# Side-chain swaps in a minibinder against a VapC family ribonuclease

The site on this VapC toxin family PIN domain ribonuclease, from unclassified Bacteroidota, posed a mixed chemical problem. A binder had to cover aromatic and aliphatic side chains on the target's helices while accommodating neighbouring arginines and a serine-containing loop with polar backbone groups.

Target sequence: MTYGFDTGFFYRLLDNPDAEAHVREIWAEVLHGTATGVLSFLVCFELYRHGLRGSLPREQTETLVADLPKACRVTPVSSLARCERTARLAHGNGLSMADAFILEAALDHRAERIYTTDADMQRYEGDDLEIVLL

Starting minibinder, 87 residues: SELIEELVIELAKIYLNGSPEEQSEKVSEVLKKMEERGMPKEMSIGIPVIVFIVLDEFEDSDDDEDPEEEVKEMAEIFKKFLRWFNQ

The two are predicted to dock like this:
């Protein structure tokens, strides 16, 4: 299984030491290699920024972000073609550009699911990818 | 590097003060500078996109924070990730 993640997934994982067991179980699947995790580089950027601003525990957040390229496939914002696809996804589904980059990264890697805390992501209605709201 | 910081500052200024045409011209200029310096494409295209996303979100926020602090923060983050893309 291949899972896409937004920033909110990791925010829940880091911010609450009593995070719901299913959030920890999903992440454990990725860490144990039974699932493949996919991220946009934007997620890494936003997480690091939350750590710097104090919204998340800084040291734990920086450690996680440093480990993400090893644990997951991190998709850069890397070409005009990807930006064009992202813009079409944003416009066609009424998503922010940030959400559209996350969606584009998951679709490009043929993720089966995106785990998100953002209900706006559910505006994507394609059959190729399930949006799982946490 | 000082190059990343200068480019982020230039992009932030044109986002805040420039017309869409001026913004487009500045982005093209910045992309050319990064290419000339051998910047990985992942960083060169990502920098203008992320700077504009972050500043757009900042303008929609109720936070009292100084946009100059935002610019410095972004530059530090990009410097951190530059080595990542060079691996």
């Amino acid at each position: 299984m291949t899972y896409g993640f937004d920033t909110g997934f990791f925010y829940r994982l880091l911010d609450n030491p009593d995070a719901e067991a299913h959030v920890r179980e999903i992440w454990a699947e990725v860490l144990h290699g039974t699932a493949t995790g996919v991220l946009s580089f934007l997620v890494c950027f936003e997480l690091y920024r939350h750590g710097l601003r104090g919204s998340l525990p800084r040291e734990q957040t920086e450690t996680l972000v440093a480990d993400l390229p090893k644990a997951c496939r991190v998709t850069p914002v890397s070409s005009l073609a990807r930006c064009e696809r992202t813009a079409r996804l944003a416009h066609g589904n009424g998503l922010s550009m940030a959400d559209a980059f996350i969606l584009e990264a998951a679709l490009d890697h043929r993720a089966e699911r995106i785990y998100t805390t953002d209900a706006d992501m559910q505006r994507y209605e394609g059959d190729d990818l399930e949006i799982v709201l946490l | 590097s000082e190059l990343i910081e200068e480019l982020v500052i230039e992009l932030a200024k044109i986002y805040l003060n420039g017309s869409p045409e001026e913004q487009s011209e500045k982005v093209s200029e910045v992309l050319k500078k990064m290419e000339e310096r051998g910047m990985p494409k992942e960083m060169s295209i990502g920098i203008p996109v992320i700077v504009f996303i972050v500043l757009d979100e900042f303008e929609d926020s109720d936070d009292d924070e100084d946009p100059e602090e935002e610019v410095k923060e972004m530059a530090e983050i990009f410097k951190k990730f530059l080595r990542w893309f060079n691996q």

All structures and binding outcomes described here were computed, with no experimental measurement behind them. Each trial was compared with the parent sequence, meaning the best design up to that point.

## Trial 1: Valine in place of Ile45 and of Glu65

Valine replaced both binder Ile45, which lay against target Ser78 and Ser79, and binder Glu65, a loop residue that grazed target Arg53. Predicted binding was unchanged, and the parent sequence was retained. Val45 kept only the Ser78 contact and Val65 had no steady partner, suggesting that the lost contacts contributed little.

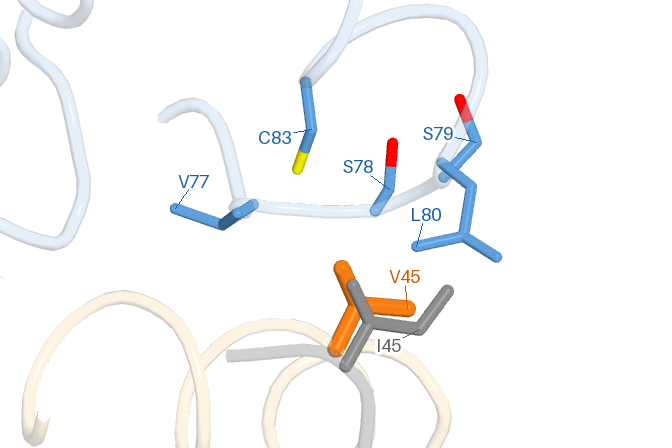
Valine (orange) in place of binder Ile45 (gray), with target Ser78, Ser79 and their neighbours in blue. These views use one predicted model apiece and draw its polar contacts as dashes; the description keeps to bonds found in a majority of the models.

## Trial 2: Valine in place of Ile53

Binder Ile53, which rested on target Phe101 from helix 3, was shortened to valine. The variant was predicted to bind about as well as the parent sequence and was not adopted. Valine still reached Phe101, which probably made the missing carbon dispensable.

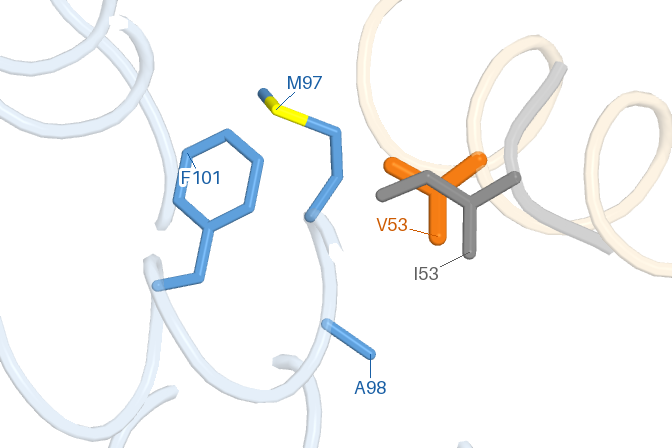
Valine in place of binder Ile53, with target Met97, Ala98 and Phe101.

## Trial 3: Tryptophan in place of Val54

Tryptophan replaced binder Val54, a helix 3 residue in marginal contact with target Phe45 and Arg49. The swap was predicted to destabilize the complex and was discarded. No reliable binding arrangement emerged, so the cause was uncertain, although the indole may have been too large for this space.

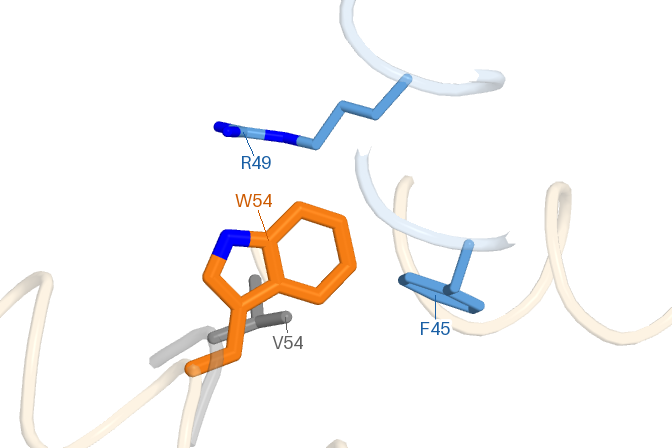
Tryptophan in place of binder Val54, with target Phe45 and Arg49.

## Trial 4: Tryptophan in place of Phe81

Binder Phe81 in helix 4 sat among target Phe41, Cys44, Phe45, Tyr48 and Val65. With tryptophan in its place, predicted binding was reduced, and the parent sequence stood. The variant could not be placed on the target with confidence. A plausible reading was that this hydrophobic pocket had no room for a larger ring system.

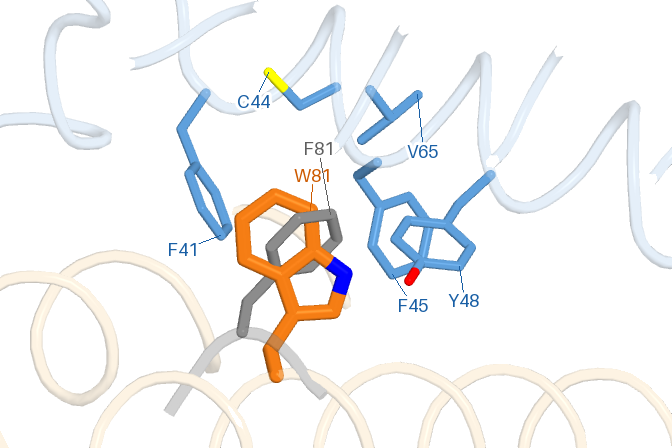
Tryptophan in place of binder Phe81, with target Phe41, Cys44, Phe45, Tyr48 and Val65.

## Trial 5: Aspartate in place of Glu42

Binder Glu42, in the loop before helix 3, leaned on target Pro76. Shortening it to aspartate left expected affinity about the same, and the swap was not kept. Asp42 preserved the charge and the Pro76 contact, and also touched target Ser78 without evident benefit.

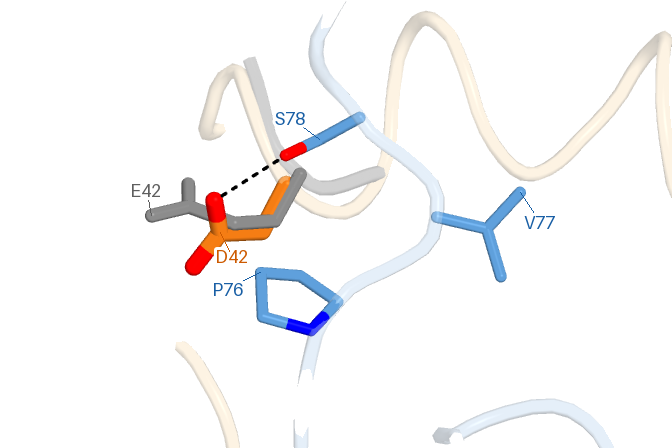
Aspartate in place of binder Glu42, with target Pro76, Val77 and Ser78.

## Trial 6: Arginine in place of Lys41, lysine in place of Glu70

Arginine replaced binder Lys41, a loop residue that brushed target Ser78, and lysine replaced binder Glu70, which formed salt bridges from helix 4 to target Arg49 and Arg53. The pair was expected to reduce affinity and was dropped. The modelled arrangement was too uncertain to assign contacts. Repulsion between Lys70 and the target arginines was a likely cause, but neither swap was tested alone.

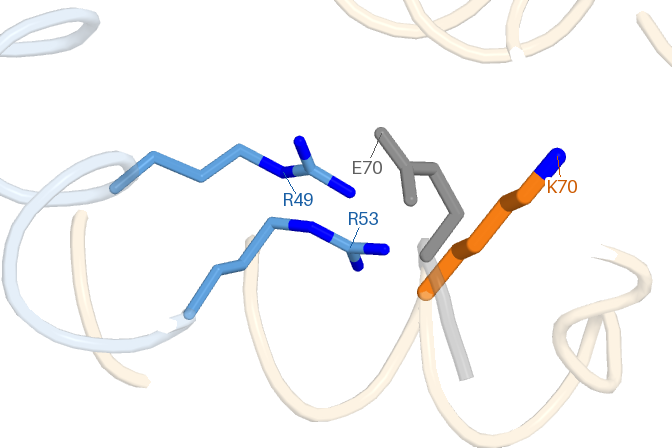
Lysine in place of binder Glu70, with target Arg49 and Arg53.

## Trial 7: Aspartate in place of Glu42, isoleucine in place of Trp84

Aspartate again replaced binder Glu42 beside target Pro76, now together with isoleucine in place of binder Trp84, which covered target Pro69 from helix 4. Predicted binding was unchanged, and neither swap was carried forward. Asp42 stayed on Pro76, Ile84 only grazed target Ala66, and binder Met43 gained contact with target Phe41. That gain may have offset the lost tryptophan packing.

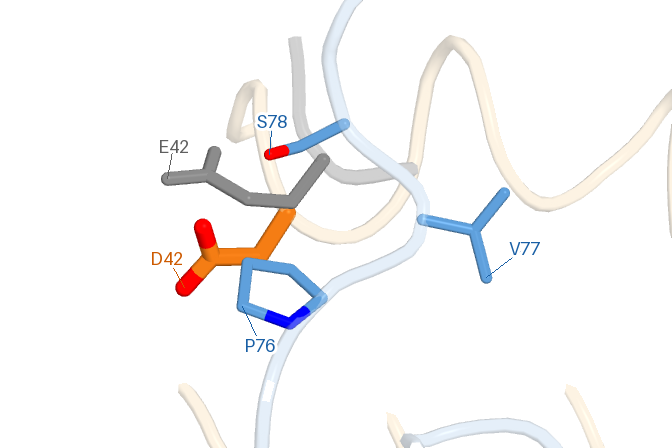
Aspartate in place of binder Glu42, shown with target Pro76, Val77 and Ser78.

## Trial 8: Leucine in place of Phe81

Leucine replaced binder Phe81 in the pocket lined by target Phe41, Cys44, Phe45, Tyr48 and Val65. Predicted binding was improved, and the variant became the parent sequence.

Leu81 retained contact with target Phe41, Phe45 and Tyr48. Elsewhere, binder Ile50 reached target Leu42 and binder Trp84 reached target Glu62. Taken with the tryptophan result in trial 4, this suggested a size limit: a smaller hydrophobic side chain may have let the surrounding helices settle more closely onto the target.

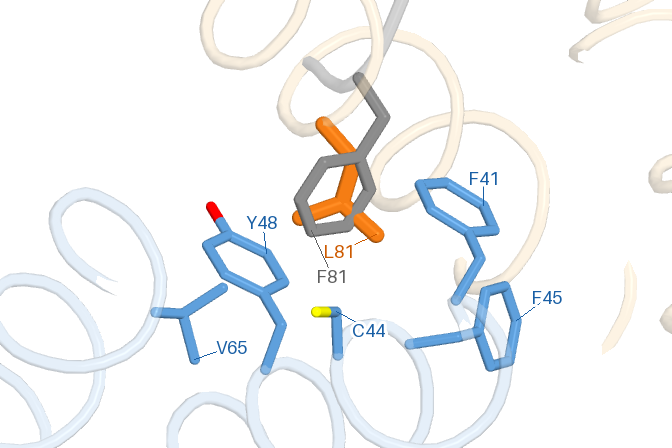
Leucine in place of binder Phe81, with target Phe41, Cys44, Phe45, Tyr48 and Val65.

## Trial 9: Phenylalanine in place of Ile45

In the new parent sequence, binder Ile45 lay along target Val77, Ser78 and Ser79. Phenylalanine in its place was predicted to stabilize the complex and was kept.

The ring touched target Ser79 and extended to Leu80 and Cys83 in the adjoining helix. Access to this nonpolar surface, which neither isoleucine nor valine had reached, probably explained the gain. Meanwhile, binder Glu73 exchanged its salt bridge to target Arg49 for a packing contact.

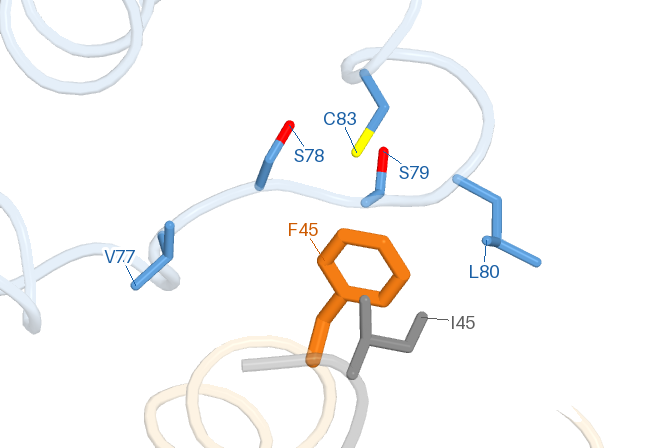
Phenylalanine in place of binder Ile45, with target Val77, Ser78, Ser79, Leu80 and Cys83.

## Trial 10: Valine in place of Ile50

Binder Ile50 in helix 3, which contacted target Phe41, Leu42, Phe45 and Val77, was trimmed to valine. The swap was predicted to be neutral and was set aside. Val50 lost Val77 but held the other partners, apparently enough to preserve this hydrophobic cluster.

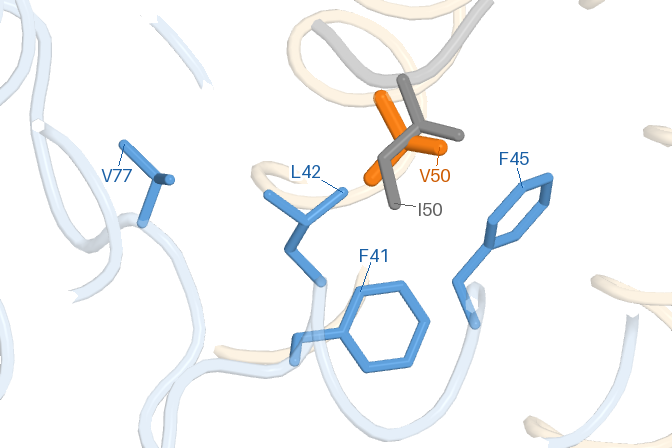
Valine in place of binder Ile50, with target Phe41, Leu42, Phe45 and Val77.

## Trial 11: Lysine in place of Gly46

Lysine replaced binder Gly46, where helix 3 lightly touched target Val77. The variant was predicted to bind far worse and was rejected.

Lys46 pressed against target Phe41 and Pro76. Salt bridges formed from binder Glu65 to target Arg53 and from binder Glu73 to target Arg49, but did not compensate. The likely difficulty was fitting a long, charged side chain into a narrow, largely nonpolar space.

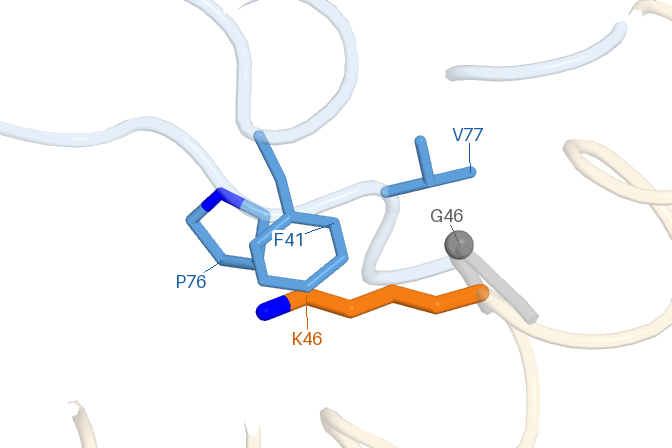
Lysine in place of binder Gly46, with target Phe41, Pro76 and Val77.

## Trial 12: Isoleucine in place of Glu70

Binder Glu70, by now salt-bridged only to target Arg53, was changed to isoleucine. Expected affinity stayed level, and the parent sequence was retained. Ile70 scarcely reached Arg53, while binder Glu65 and Glu73 paired with target Arg53 and Arg49, respectively. Neighbouring acids thus seemed able to cover for a missing charge, a milder change than the reversal included in trial 6.

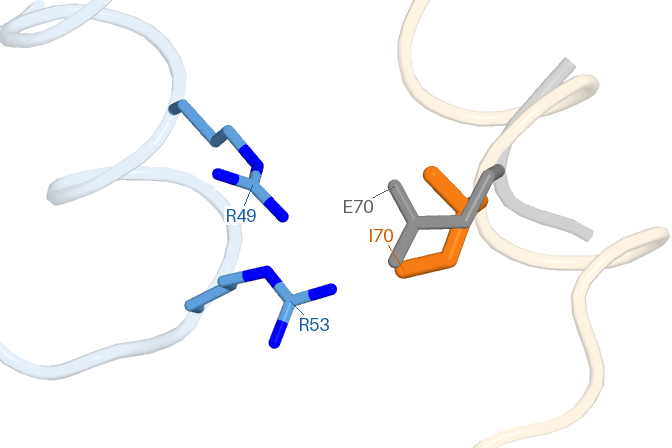
Isoleucine in place of binder Glu70, with target Arg49 and Arg53.

## Trial 13: Tyrosine in place of Glu42 and of Phe45

Tyrosine replaced binder Glu42, which skimmed target Phe41, Val74 and Pro76, and binder Phe45, which rested on target Ser79, Leu80 and Cys83. Predicted binding was unchanged, so the pair was not adopted. Tyr42 packed against Pro76, and Tyr45 lay along target Val77, Ser78 and Ser79. The swaps may each have been neutral or may have cancelled out.

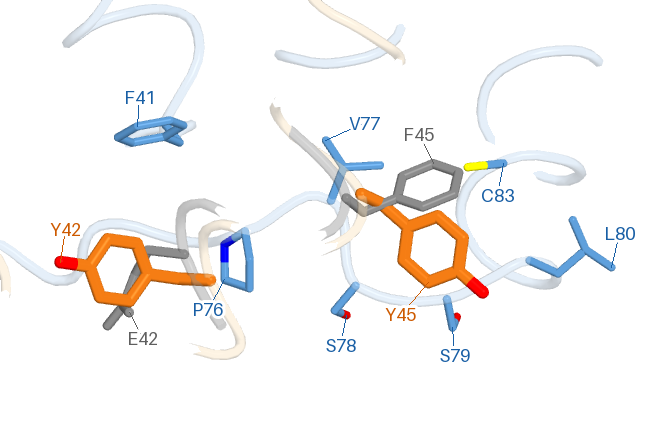
Tyrosines in place of binder Phe45 and Glu42, with target Phe41, Pro76 through Leu80, and Cys83.

## Trial 14: Leucine in place of Ser28, isoleucine in place of Trp84

Leucine replaced binder Ser28, a helix 2 residue with no lasting target contact, and isoleucine replaced binder Trp84, which now touched target Tyr48, Glu62, Val65 and Ala66. Together the swaps were expected to enhance affinity, and both entered the parent sequence.

Ile84 settled on target Ala66 and Pro69, while Leu28 remained off the interface. Isoleucine at position 84 had been part of a neutral pair in trial 7, before Leu81 and Phe45 entered the binder. It may have fitted the revised interface better, or Leu28 may have steadied the binder's fold, but their contributions could not be separated.

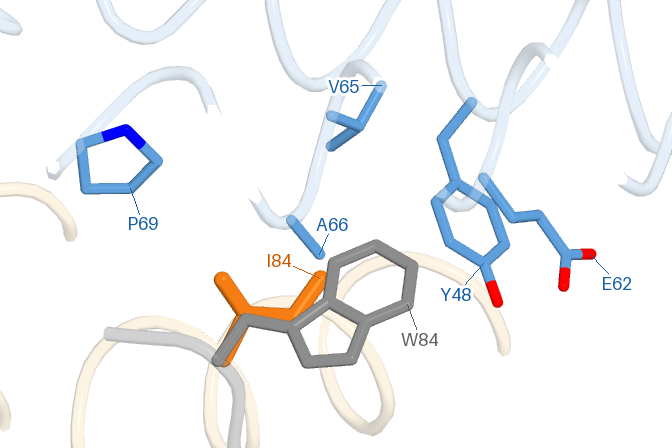
Isoleucine in place of binder Trp84, with target Tyr48, Glu62, Val65, Ala66 and Pro69.

## Trial 15: Serine in place of Phe45, phenylalanine in place of Ile50

Serine replaced binder Phe45, which now spanned target Val77 through Leu80, and phenylalanine replaced binder Ile50, which met target Phe41, Leu42 and Phe45. Predicted binding was greatly reduced, and both swaps were discarded.

The binder shifted on the target. Ser45 hydrogen-bonded to the backbone of target Val77 and Ser78, Phe50 contacted only target Phe45, and binder Met43 lost target Phe41. New salt bridges to the target arginines did not rescue the design. Lost nonpolar bulk at position 45, crowding at position 50, or both could have been responsible.

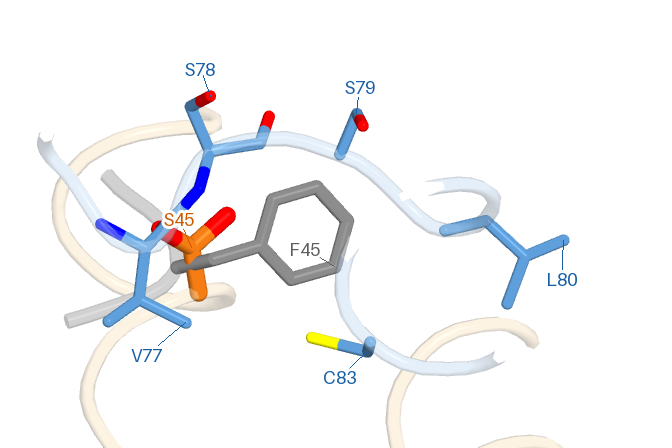
Serine in place of binder Phe45, with target Val77, Ser78, Ser79, Leu80 and Cys83.

## Trial 16: Serine in place of Gly46, leucine in place of Ile53

Serine replaced binder Gly46, then in faint contact with target Phe41, and leucine replaced binder Ile53, which lay on target Met97, Ala98 and Phe101. The variant was predicted to bind far better and became the parent sequence.

Ser46 packed against target Phe41 and Val77 and hydrogen-bonded to the Val77 backbone. Leu53 bridged target Leu42 and Phe101, and binder Ile84 gained target Val65. Unlike lysine, serine was probably small enough to fill the gap while satisfying a polar backbone group, and leucine's different branching may have suited the surface near Leu42. Neither swap was isolated, so the credit belonged to the pair.

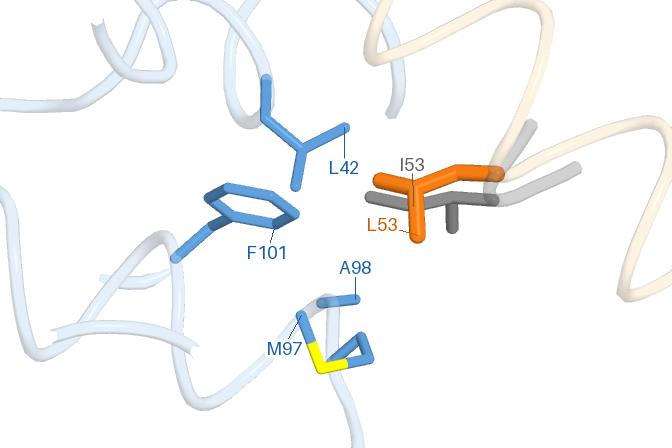
Leucine in place of binder Ile53, with target Leu42, Met97, Ala98 and Phe101.

## Trial 17: Leucine in place of Met43

Binder Met43, at the start of helix 3, rested on target Phe41. Leucine in its place was predicted to destabilize the complex and was not kept. Leu43 still touched Phe41, although binder Ile84 lost target Val65. The local contacts did not explain the outcome; methionine's flexible, unbranched chain may simply have fitted the ring better.

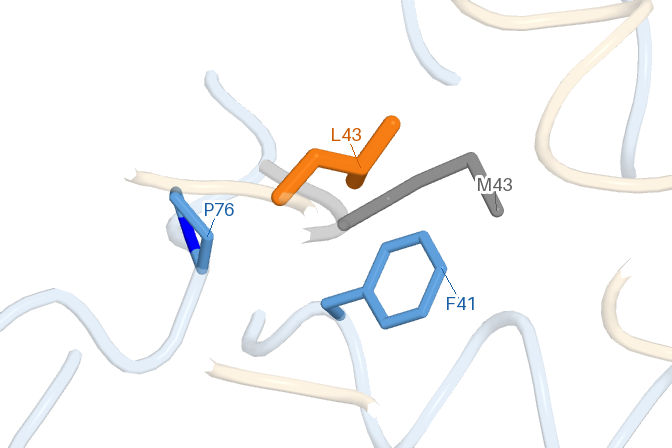
Leucine in place of binder Met43, with target Phe41 and Pro76.

## Trial 18: Threonine in place of Val30, lysine in place of Arg83

Threonine replaced binder Val30 in helix 2 and lysine replaced binder Arg83 in helix 4, neither of which consistently touched the target. Predicted binding was unchanged, and the parent sequence stood. Both new residues also stayed clear of the target. Binder Ile84 again lost target Val65, suggesting that this contact alone was not decisive.

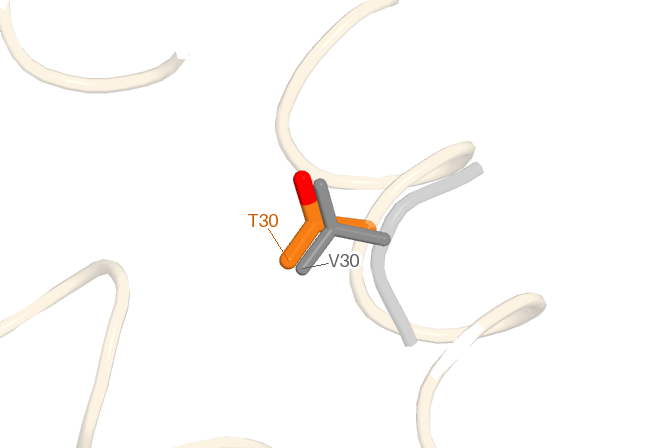
Threonine in place of binder Val30, with no target residue near enough to be drawn.

## Trial 19: Aspartate in place of Glu42

Aspartate replaced binder Glu42, which in this parent sequence lightly touched target Phe41, Val74 and Pro76. The swap was expected to reduce affinity and was rejected.

Asp42 and binder Met43 both packed against target Pro76, binder Phe85 gained target Cys44, and binder Ile84 lost target Val65. These changes offered no clear explanation. Because the same swap had been neutral in trial 5, its effect appeared to depend on the surrounding sequence.

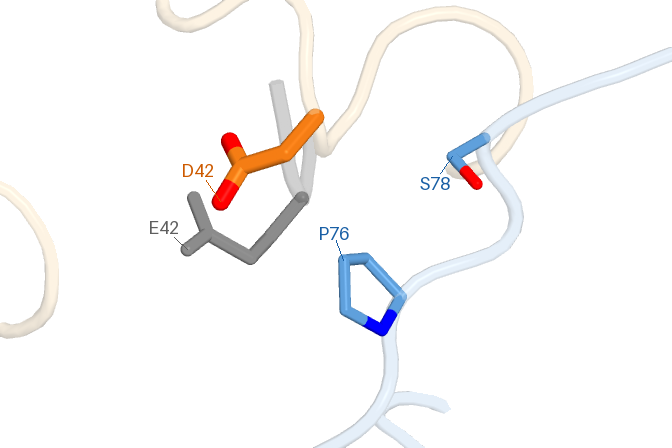
Aspartate in place of binder Glu42, with the old binder overlaid on the new pose beside target Pro76 and Ser78.

## The final design

The best design overall came from trial 16 and was predicted to bind far better than the starting minibinder, with a confidently modelled interface. It carried leucine in place of Ser28, Ile53 and Phe81, phenylalanine in place of Ile45, serine in place of Gly46, and isoleucine in place of Trp84.

Final sequence: SELIEELVIELAKIYLNGSPEEQSEKVLEVLKKMEERGMPKEMSFSIPVIVFLVLDEFEDSDDDEDPEEEVKEMAEIFKKLLRIFNQ

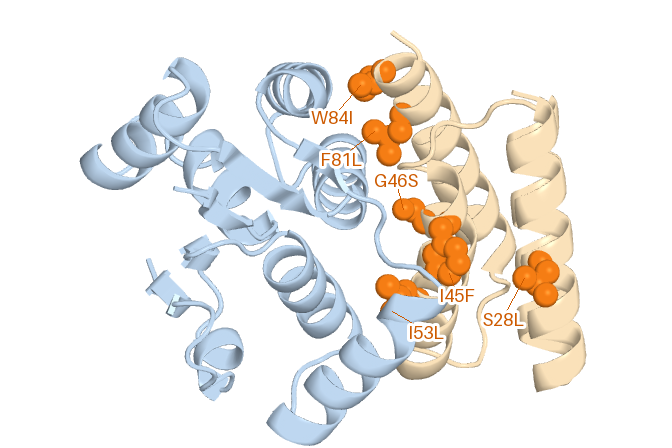
The whole final complex, with the target in pale blue, the binder in pale orange and the side chains that differ from the start as orange spheres.

## What this target wants from a binder

The predictions favored a hydrophobic face on binder helices 3 and 4, centred on target Phe41 and Phe45. Binder Met43, Ile50, Val54, Met74, Ile77, Phe78, Leu81 and Phe85 covered that patch, while Val49 and Leu53 met target Phe101 and Ile84 met target Pro69. Moderately sized aliphatic side chains suited binder positions 50, 53, 54, 81 and 84, and methionine was preferred to leucine at 43.

Along the target loop, the predictions favored an aromatic ring at binder position 45 and a small residue at 46, with the best result from a hydrogen-bonding serine combined with Leu53. Acidic binder residues suited the region facing target Arg49 and Arg53, although Glu70 itself was replaceable.

The swaps to avoid, as modelled, were tryptophan at binder position 54 or 81, lysine at 46 and, in the final interface, aspartate at 42. Lysine at 70, serine at 45 and phenylalanine at 50 were also suspect, although each was tested only as part of a pair.